User: The target is a rhodanese-like domain-containing protein from Flavobacteriaceae, possibly just one domain of it, and the binder is an antibody Fv.

Target: MTIASGSIWHSFLEQDANPEVLYVKSENEPEGTTRFGALSIPLHNTKSFKRTIENLDKQKHYYVYSKSGKSGAIACQNMEDAGFVETINLNGGIANF

Starting design: VH: QVQLVQSGAEVKKPGSSVKVSCKASGGSISSYVISWVRQAPGQGLEWMGWILRNKGMLNYAQKFQGRVIITADESSNTAYMELNSLKSEDTAVYYCAKGPKPSGAKTISQITIDFGIWGQGTMVTVSS VL: DIVLTQTPLSLPVSLGDQASISCRSSQSVVNIDGENKLHWYLQKPGQSPKLLIYKASNRASGVPDRFSGSGSGTDFTLKISRVEAEDLGVYFCSQSLSLSRITFGAGTKLELK

Predicted complex (target, then binder):
């Protein structure tokens, strides 16, 4: 998976002609606002996660973030295993943005 | 012209780790995509990952995720590849390679990973 | 993963011959900007690979004009107009459509008859 610093991650997202944004949340995170127009996806619920990514367009560029970057890295790896062309994880998560 | 010079050959036991160095001359290693590619004896080429230090970008090939660590040290102008939990099938020549400067890239699609300049290779032999 | 199939695997030639090597991709390697993310390398015995052609048709610096690349999408060709002794070795294609999924063909050995 590609890992990028916050400034590069955000700059590339803004210029991308074919982007999607995913917020990967952990089990105990409350529902809240997302940033960047993100689709929120729970990593801890394997059935929900798998069902959600099955319906996504795998040819788009997925800009993935999480609280610390750890859940985002796991999600990016699972998406690459499932045939997604491009996933970009926010290094250090939104906490360091 | 940029040149890449790698550390010498190593003989390792299964379960150990190896760290191969790649020192640049004639340009800053942080300005380029530095990739690592290996070639087992009599086999083809296998990409392992890359680093672009100046943009804080890093990539590990799926096969090596969790075993490989790629870093670059600007002060010594040296990139490193560390491969952990070595097995006999990790016996290969390990190359570092440099792509073009992506200074004009504004999108992920504008980054091209090609291997314009190669190091001389580092033979790593894993045997008991 | 994008599989690159090279043909032939071995190409015997005489010096001065024209040579043609094919690389077929299991899926398109064209990015959204219309660029073919396919590259060609030569590896001589005992040496590191060297870049010959990038983005299907662009010669790398110092590569003689007898080398040319063509093709788009899934079908790519490397041609050598007049083979010289220094051209012998193994030719690899590589694709970099995804930054995370860089792959190589198995190689084509260009050798004397």
């Amino acid at each position: 998976m590609t890992i990028a610093s916050g400034s590069i991650w955000h700059s590339f997202l803004e210029q991308d002609a074919n982007p999607e944004v995913l917020y990967v949340k952990s089990e105990n995170e409350p529902e809240g606002t997302t940033r960047f127009g993100a689709l929120s996806i729970p990593l801890h619920n394997t059935k929900s996660f798998k069902r959600t990514i099955e319906n996504l367009d795998k040819q788009k560029h997925y800009y993935v973030y999480s609280k610390s970057g750890k859940s985002g890295a796991i999600a990016c790896q699972n998406m690459e295993d499932a045939g997604f062309v491009e996933t970009i994880n926010l290094n250090g998560g939104i906490a360091n943005f | 012209q940029v040149q890449l010079v790698q550390s010498g050959a190593e003989v390792k036991k299964p379960g150990s780790s190896v760290k191969v160095s790649c020192k640049a001359s004639g340009g800053s290693i942080s300005s380029y995509v530095i990739s690592w590619v290996r070639q087992a004896p009599g086999q083809g080429l296998e990409w392992m990952g890359w680093i672009l230090r100046n943009k804080g970008m890093l990539n590990y090939a799926q096969k090596f995720q969790g075993r490989v660590i790629i870093t670059a040290d600007e002060s010594s102008n040296t990139a490193y590849m560390e491969l952990n939990s070595l097995k006999s099938e990790d016996t290969a020549v390990y190359y570092c390679a440099k792509g073009p400067k992506p200074s004009g890239a504004k999108t992920i699609s504008q980054i091209t990973i090609d291997f314009g300049i190669w190091g001389q290779g580092t033979m790593v032999t894993v045997s008991s | 993963d994008i599989v690159l199939t090279q043909t032939p695997l071995s190409l015997p030639v005489s010096l001065g011959d024209q040579a043609s090597i094919s690389c077929r991709s299991s899926q398109s390697v064209v990015n959204i900007d219309g660029e073919n993310k396919l590259h060609w390398y030569l590896q001589k015995p005992g040496q590191s690979p060297k870049l010959l052609i990038y983005k299907a048709s662009n010669r790398a610096s110092g590569v003689p004009d007898r080398f040319s690349g063509s093709g788009s999408g899934t079908d790519f060709t490397l041609k050598i107009s007049r083979v010289e002794a220094e051209d012998l070795g193994v030719y690899f294609c590589s694709q970099s459509l995804s930054l995370s999924r860089i792959t190589f063909g198995a190689g084509t050995k260009l050798e004397l008859k």

Where is the site?

Reply: It spans the target's N-terminal strand, the helix carrying Phe12, and a surface including His61 and Glu80 to Ile88. Every structure and binding effect here is computed, not measured. Binder residues are marked HC or LC for heavy or light chain and numbered sequentially along each; unmarked residues are the target's. Each variant is compared with the parent, the best design so far.

User: What happens with HC isoleucine 108 to histidine and LC leucine 99 to asparagine?

Reply: The variant is predicted to bind far worse and cannot be placed reliably. In the parent, HC Ile108 rests against Phe12, His61, Glu86 and Ile88, and LC Leu99 against Glu86. Polar replacements may suit this packing poorly.

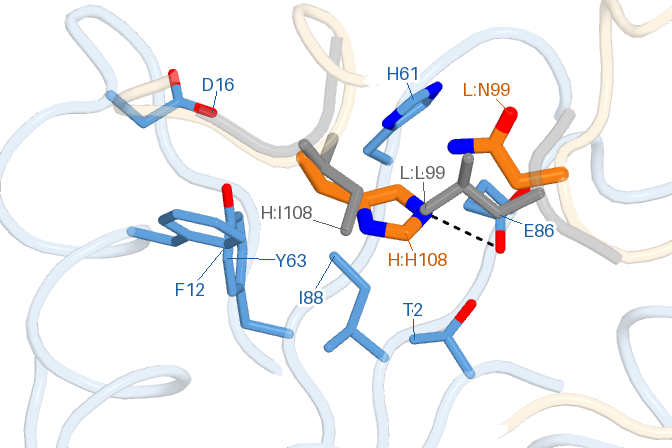
HC isoleucine 108 to histidine and LC leucine 99 to asparagine near Phe12 and Glu86, with old side chains gray, new ones orange and target residues blue. In every panel, a dashed line is a polar contact in that particular model; the text counts only contacts that most of the models share.

User: HC alanine 105 to tyrosine with HC isoleucine 108 to arginine?

Reply: This is a far poorer predicted binder, with no dependable placement. HC Ala105 only grazes Phe12, so tyrosine might crowd it, while arginine brings charge to a partly hydrophobic patch.

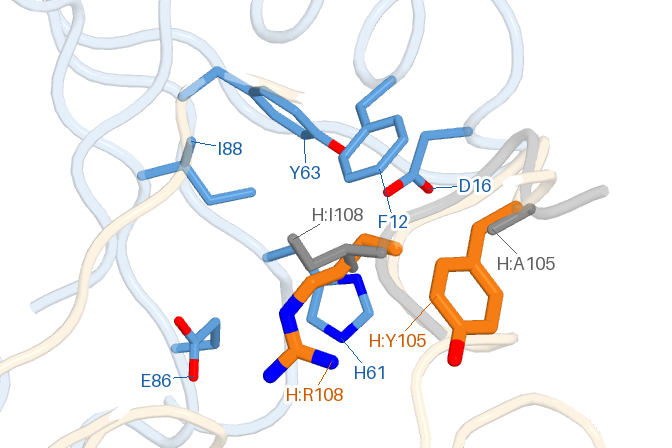
HC alanine 105 to tyrosine and isoleucine 108 to arginine near Phe12 and Ile88.

User: HC leucine 58 to isoleucine plus HC asparagine 59 to lysine?

Reply: It is predicted to bind far worse, and its position is uncertain. The parent's HC Leu58 pairs with Ile3 backbone to backbone, and HC Asn59 hydrogen-bonds to Thr2 and the Met1 backbone. Lysine may be too long to do likewise.

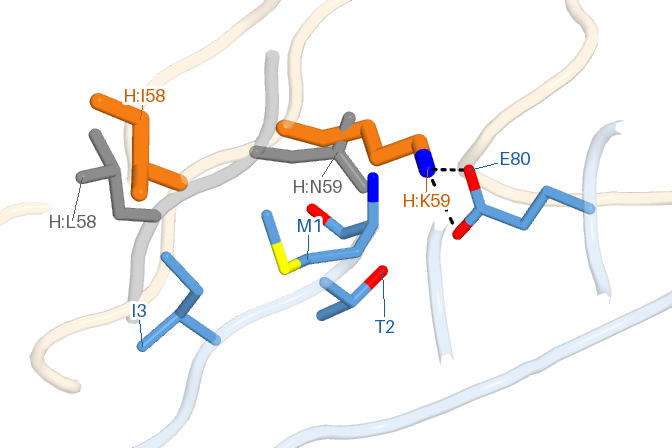
HC leucine 58 to isoleucine and asparagine 59 to lysine beside Met1, Thr2 and Ile3.

User: And HC methionine 57 to isoleucine with LC arginine 101 to methionine?

Reply: That makes a poorer predicted binder. HC Ile57 retains Ile8 and Phe12 but loses Ala4, perhaps through shorter reach, and HC Trp50 leaves Thr2. LC Arg101 brushes the target around Glu80, whereas methionine makes no lasting contact.

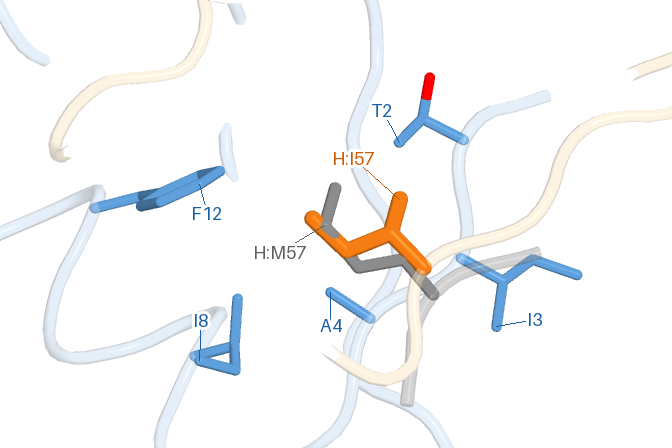
HC methionine 57 to isoleucine near Ala4, Ile8 and Phe12.

User: What about HC asparagine 59 to glutamate and LC arginine 101 to tyrosine?

Reply: The pair is predicted to bind far worse, with no trustworthy arrangement. Glutamate lacks the amide hydrogen-bond donor that probably serves the Met1 backbone, and tyrosine removes a positive charge near Glu80.

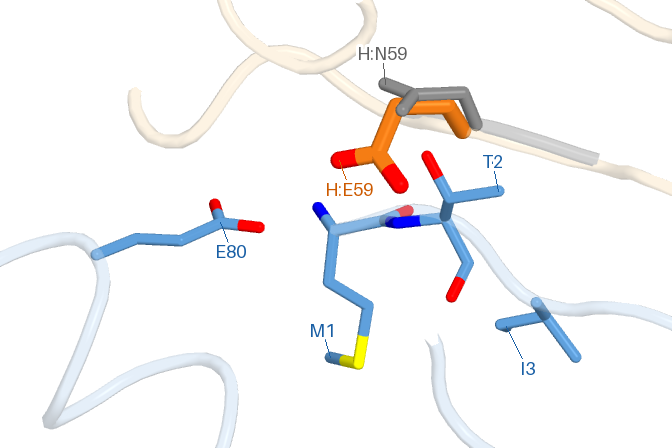
HC asparagine 59 to glutamate, overlaid on the parent's pose, near Met1, Thr2 and Glu80.

User: HC isoleucine 108 to methionine with LC arginine 101 to serine?

Reply: This variant is a far poorer predicted binder and finds no clear placement. Methionine stays hydrophobic, so shape may matter beside Phe12, although losing the arginine could also be responsible.

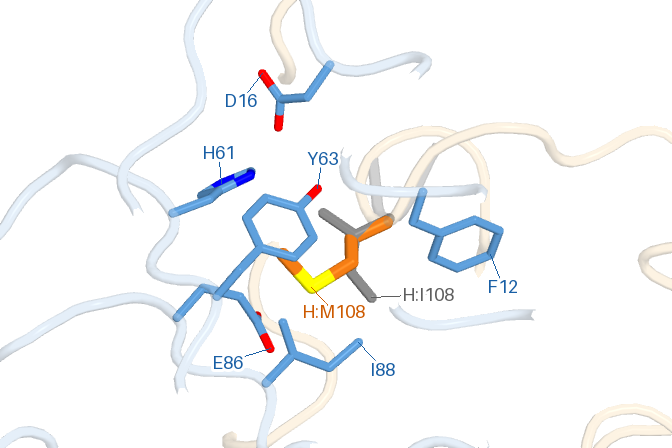
HC isoleucine 108 to methionine near Phe12, His61 and Ile88.

User: HC isoleucine 108 to valine with LC arginine 101 to proline?

Reply: It is predicted to bind far worse, leaving its contacts uncertain. Valine may underfill isoleucine's space, and proline could distort the LC loop.

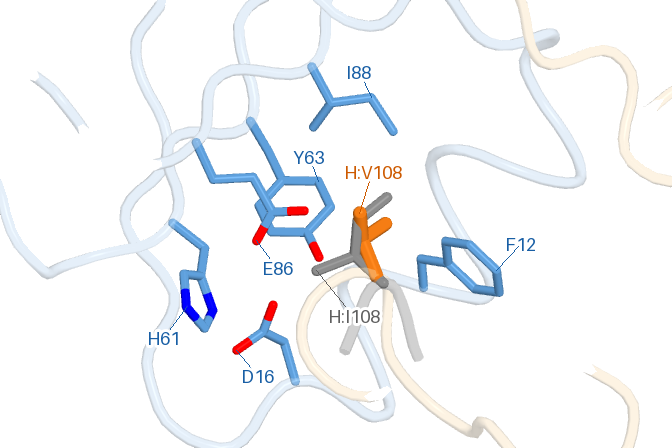
HC isoleucine 108 to valine near Phe12, His61 and Ile88.

User: How about LC leucine 97 to tyrosine and LC serine 98 to arginine?

Reply: This is a better predicted binder and becomes the parent. Where leucine only skims Glu86, LC Tyr97 hydrogen-bonds to Gln59 and lies against Val85. LC Arg98 trades serine's bond to the Val85 backbone for bonds to the Glu80 and Phe84 backbones, and contacts Gly83 and Val85. Arginine plausibly suits the exposed carbonyls at this helix end. LC Arg101 also gains a salt bridge with Asp81, though HC Ile111 leaves Phe12.

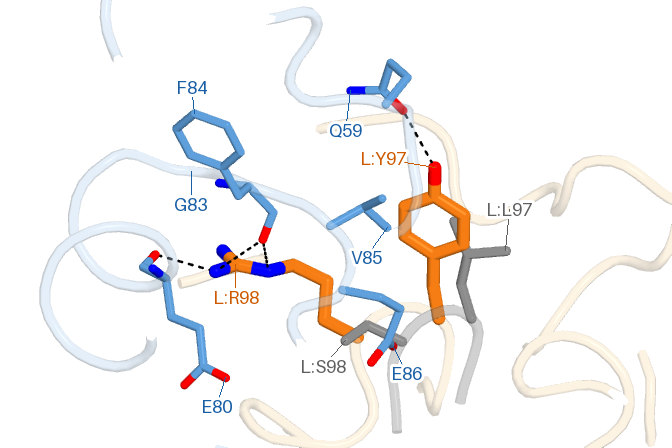
LC leucine 97 to tyrosine and serine 98 to arginine near Gln59, Glu80, Phe84 and Val85.

User: HC methionine 57 to isoleucine together with HC isoleucine 108 to leucine?

Reply: Together they are predicted to bind far worse, without a reliable placement. Both original residues touch Phe12, so reshaping them may spoil the fit around its ring.

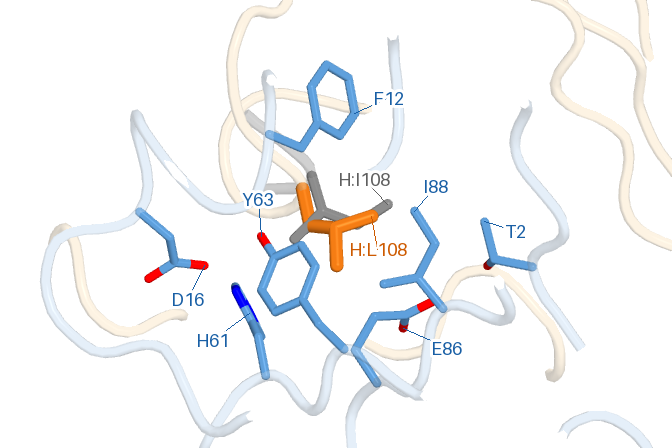
HC isoleucine 108 to leucine near Phe12, His61 and Ile88.

User: HC leucine 58 to isoleucine with HC serine 109 to aspartate?

Reply: The result is a poorer predicted binder. HC Ile58 keeps the Ile3 pairing, and aspartate, like serine, hardly meets His61. However, the hydrogen bonds from HC Lys55 to Ser5 and HC Asn59 to Met1 disappear, suggesting a slight shift along the strand.

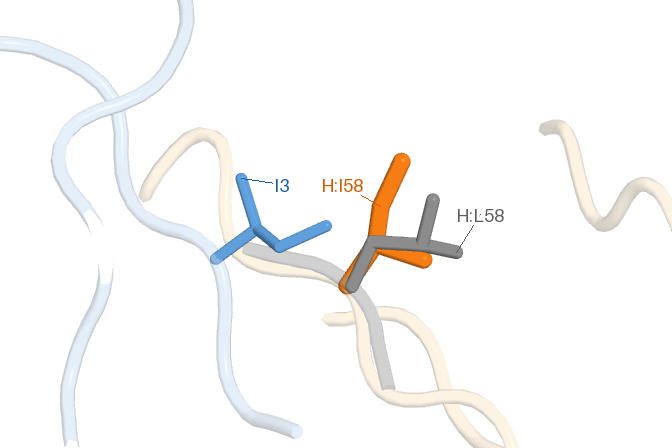
HC leucine 58 to isoleucine beside Ile3.

User: HC leucine 58 to lysine and LC arginine 101 to isoleucine?

Reply: This variant is predicted to bind far worse. The Ile3 pairing survives, but LC Ile101 gives up arginine's packing with Glu80 and salt bridge with Asp81. That is the likelier cause, though lysine may contribute.

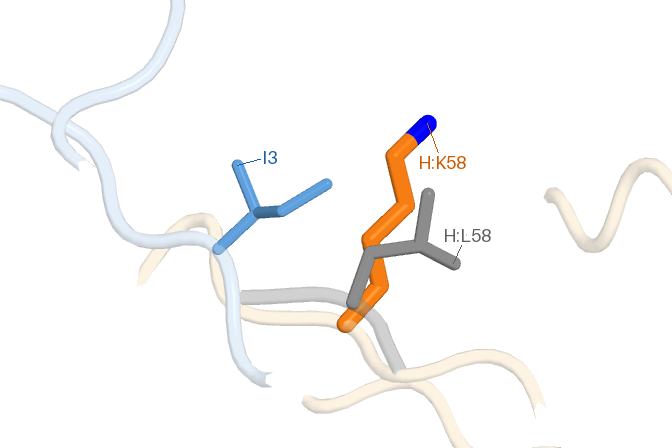
HC leucine 58 to lysine beside Ile3.

User: LC serine 100 to asparagine plus LC arginine 101 to tyrosine?

Reply: They give a far poorer predicted binder. LC Asn100 still hydrogen-bonds to Glu80 but leaves Met1, and tyrosine cannot form the Asp81 salt bridge. The HC hydrogen bonds to Ser5 and Met1 also go, and regaining HC Ile111 on Phe12 apparently does not compensate.

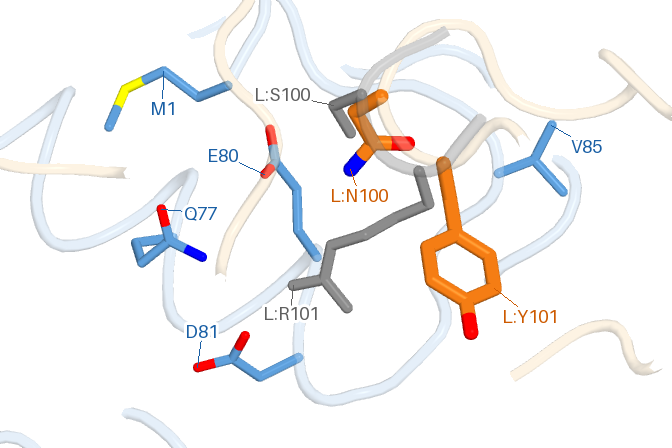
LC serine 100 to asparagine and arginine 101 to tyrosine near Met1, Glu80 and Asp81.

User: What of HC leucine 58 to tryptophan with HC proline 102 to alanine?

Reply: It is predicted to bind better, and both substitutions carry forward. HC Trp58 keeps the backbone pairing and adds packing against Ile3 and Asn91, plausibly through its broad ring. HC position 102 has no persistent contact either way, though an indirect effect is possible. HC Ile111 returns to Phe12, while HC Ile108 leaves it and LC Ile32 leaves Asn18.

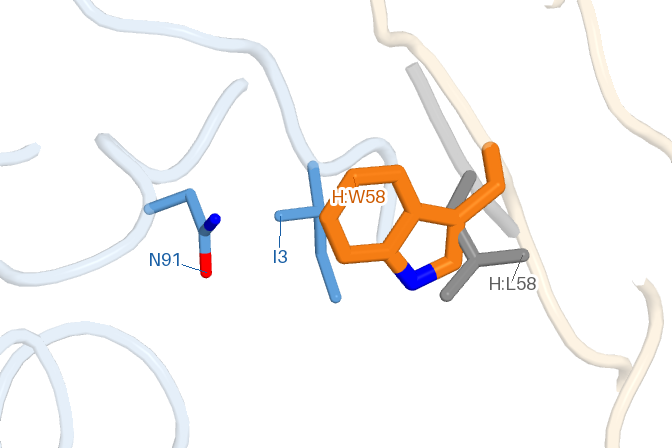
HC leucine 58 to tryptophan near Ile3 and Asn91.

User: HC glycine 99 to asparagine, HC glycine 104 to asparagine and HC threonine 107 to arginine?

Reply: The trio makes a better predicted binder and is the new parent. HC Arg107 lies against Gln15 as threonine does, and neither asparagine engages the target steadily, so these contacts don't explain the gain. HC Ile108 recovers Phe12 and LC Ile32 recovers Asn18, perhaps because replacing glycines steadies the HC loop.

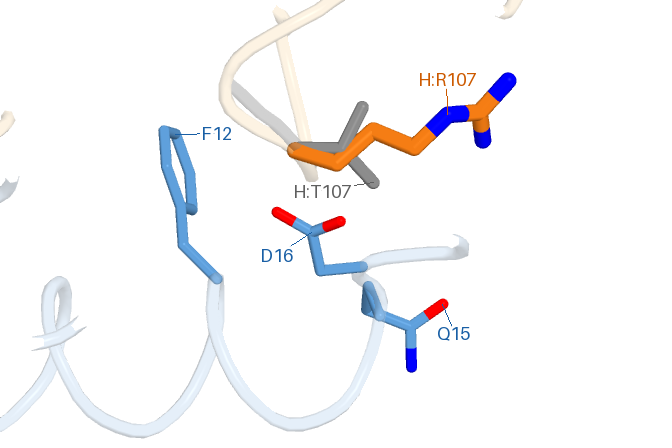
HC threonine 107 to arginine near Phe12, Gln15 and Asp16.

User: HC isoleucine 108 to proline with HC isoleucine 111 to phenylalanine?

Reply: This one is predicted to bind far worse, with its placement unresolved. Both isoleucines contact Phe12; proline could bend the loop and phenylalanine could crowd it.

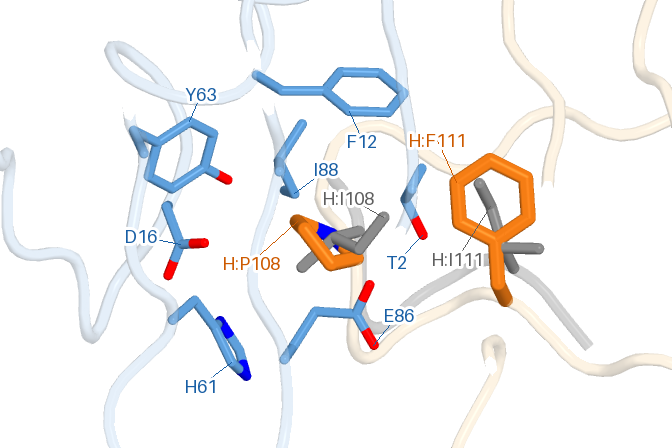
HC isoleucine 108 to proline and isoleucine 111 to phenylalanine near Phe12 and Ile88.

User: HC arginine 107 to proline and LC arginine 98 to serine?

Reply: That is a far poorer predicted binder. HC Pro107 touches Asp16 instead of Gln15, which HC Lys106 takes over. LC Ser98 bonds to the Val85 backbone but probably lacks the reach for Glu80 and Phe84. HC contacts with Ser5, Met1 and Glu86 are lost too.

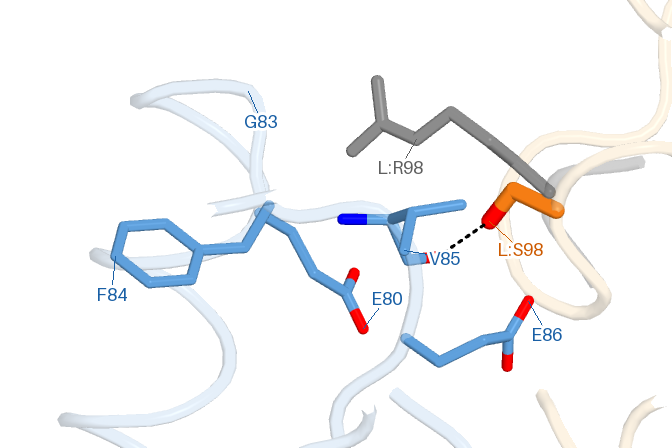
LC arginine 98 to serine near Glu80, Phe84 and Val85.

User: Which design is best overall?

Reply: The current parent, which is predicted to bind far better than the start, with a confidently modelled interface. It carries LC Tyr97 and Arg98, plus HC Trp58, Asn99, Ala102, Asn104 and Arg107.

Final design: VH: QVQLVQSGAEVKKPGSSVKVSCKASGGSISSYVISWVRQAPGQGLEWMGWILRNKGMWNYAQKFQGRVIITADESSNTAYMELNSLKSEDTAVYYCAKNPKASNAKRISQITIDFGIWGQGTMVTVSS VL: DIVLTQTPLSLPVSLGDQASISCRSSQSVVNIDGENKLHWYLQKPGQSPKLLIYKASNRASGVPDRFSGSGSGTDFTLKISRVEAEDLGVYFCSQSYRLSRITFGAGTKLELK

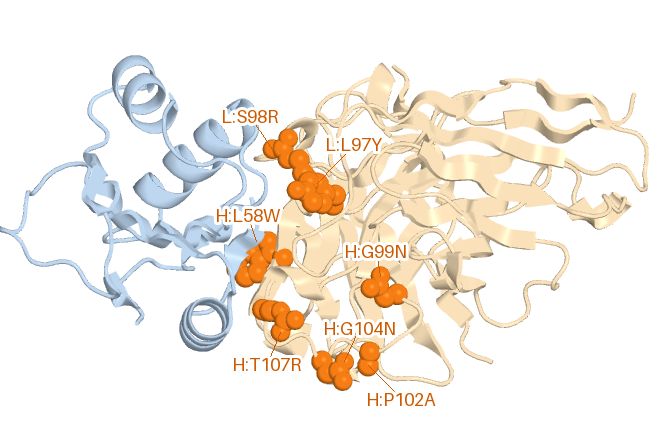
The final complex, target pale blue and binder pale orange, with side chains that differ from the start as orange spheres.

User: What does this target want from a binder?

Reply: Substitutions always come in groups here, so individual roles are inferred. Along the N-terminal strand, the predictions favor backbone pairing through HC Gly56 and Trp58, a broad aromatic at HC 58, and a short amide at HC 59. Around Phe12, they favor hydrophobic packing by HC Met57, Ile108 and Ile111. From Glu80 to Val85, they favor LC Arg98 for backbone carbonyls, Ser100 for Glu80 and Arg101 for Asp81, with Tyr97 reaching Gln59.

They argue against replacing HC Ile108, even conservatively, putting isoleucine at HC 57 or 58, charging HC 59, or removing either of those LC arginines.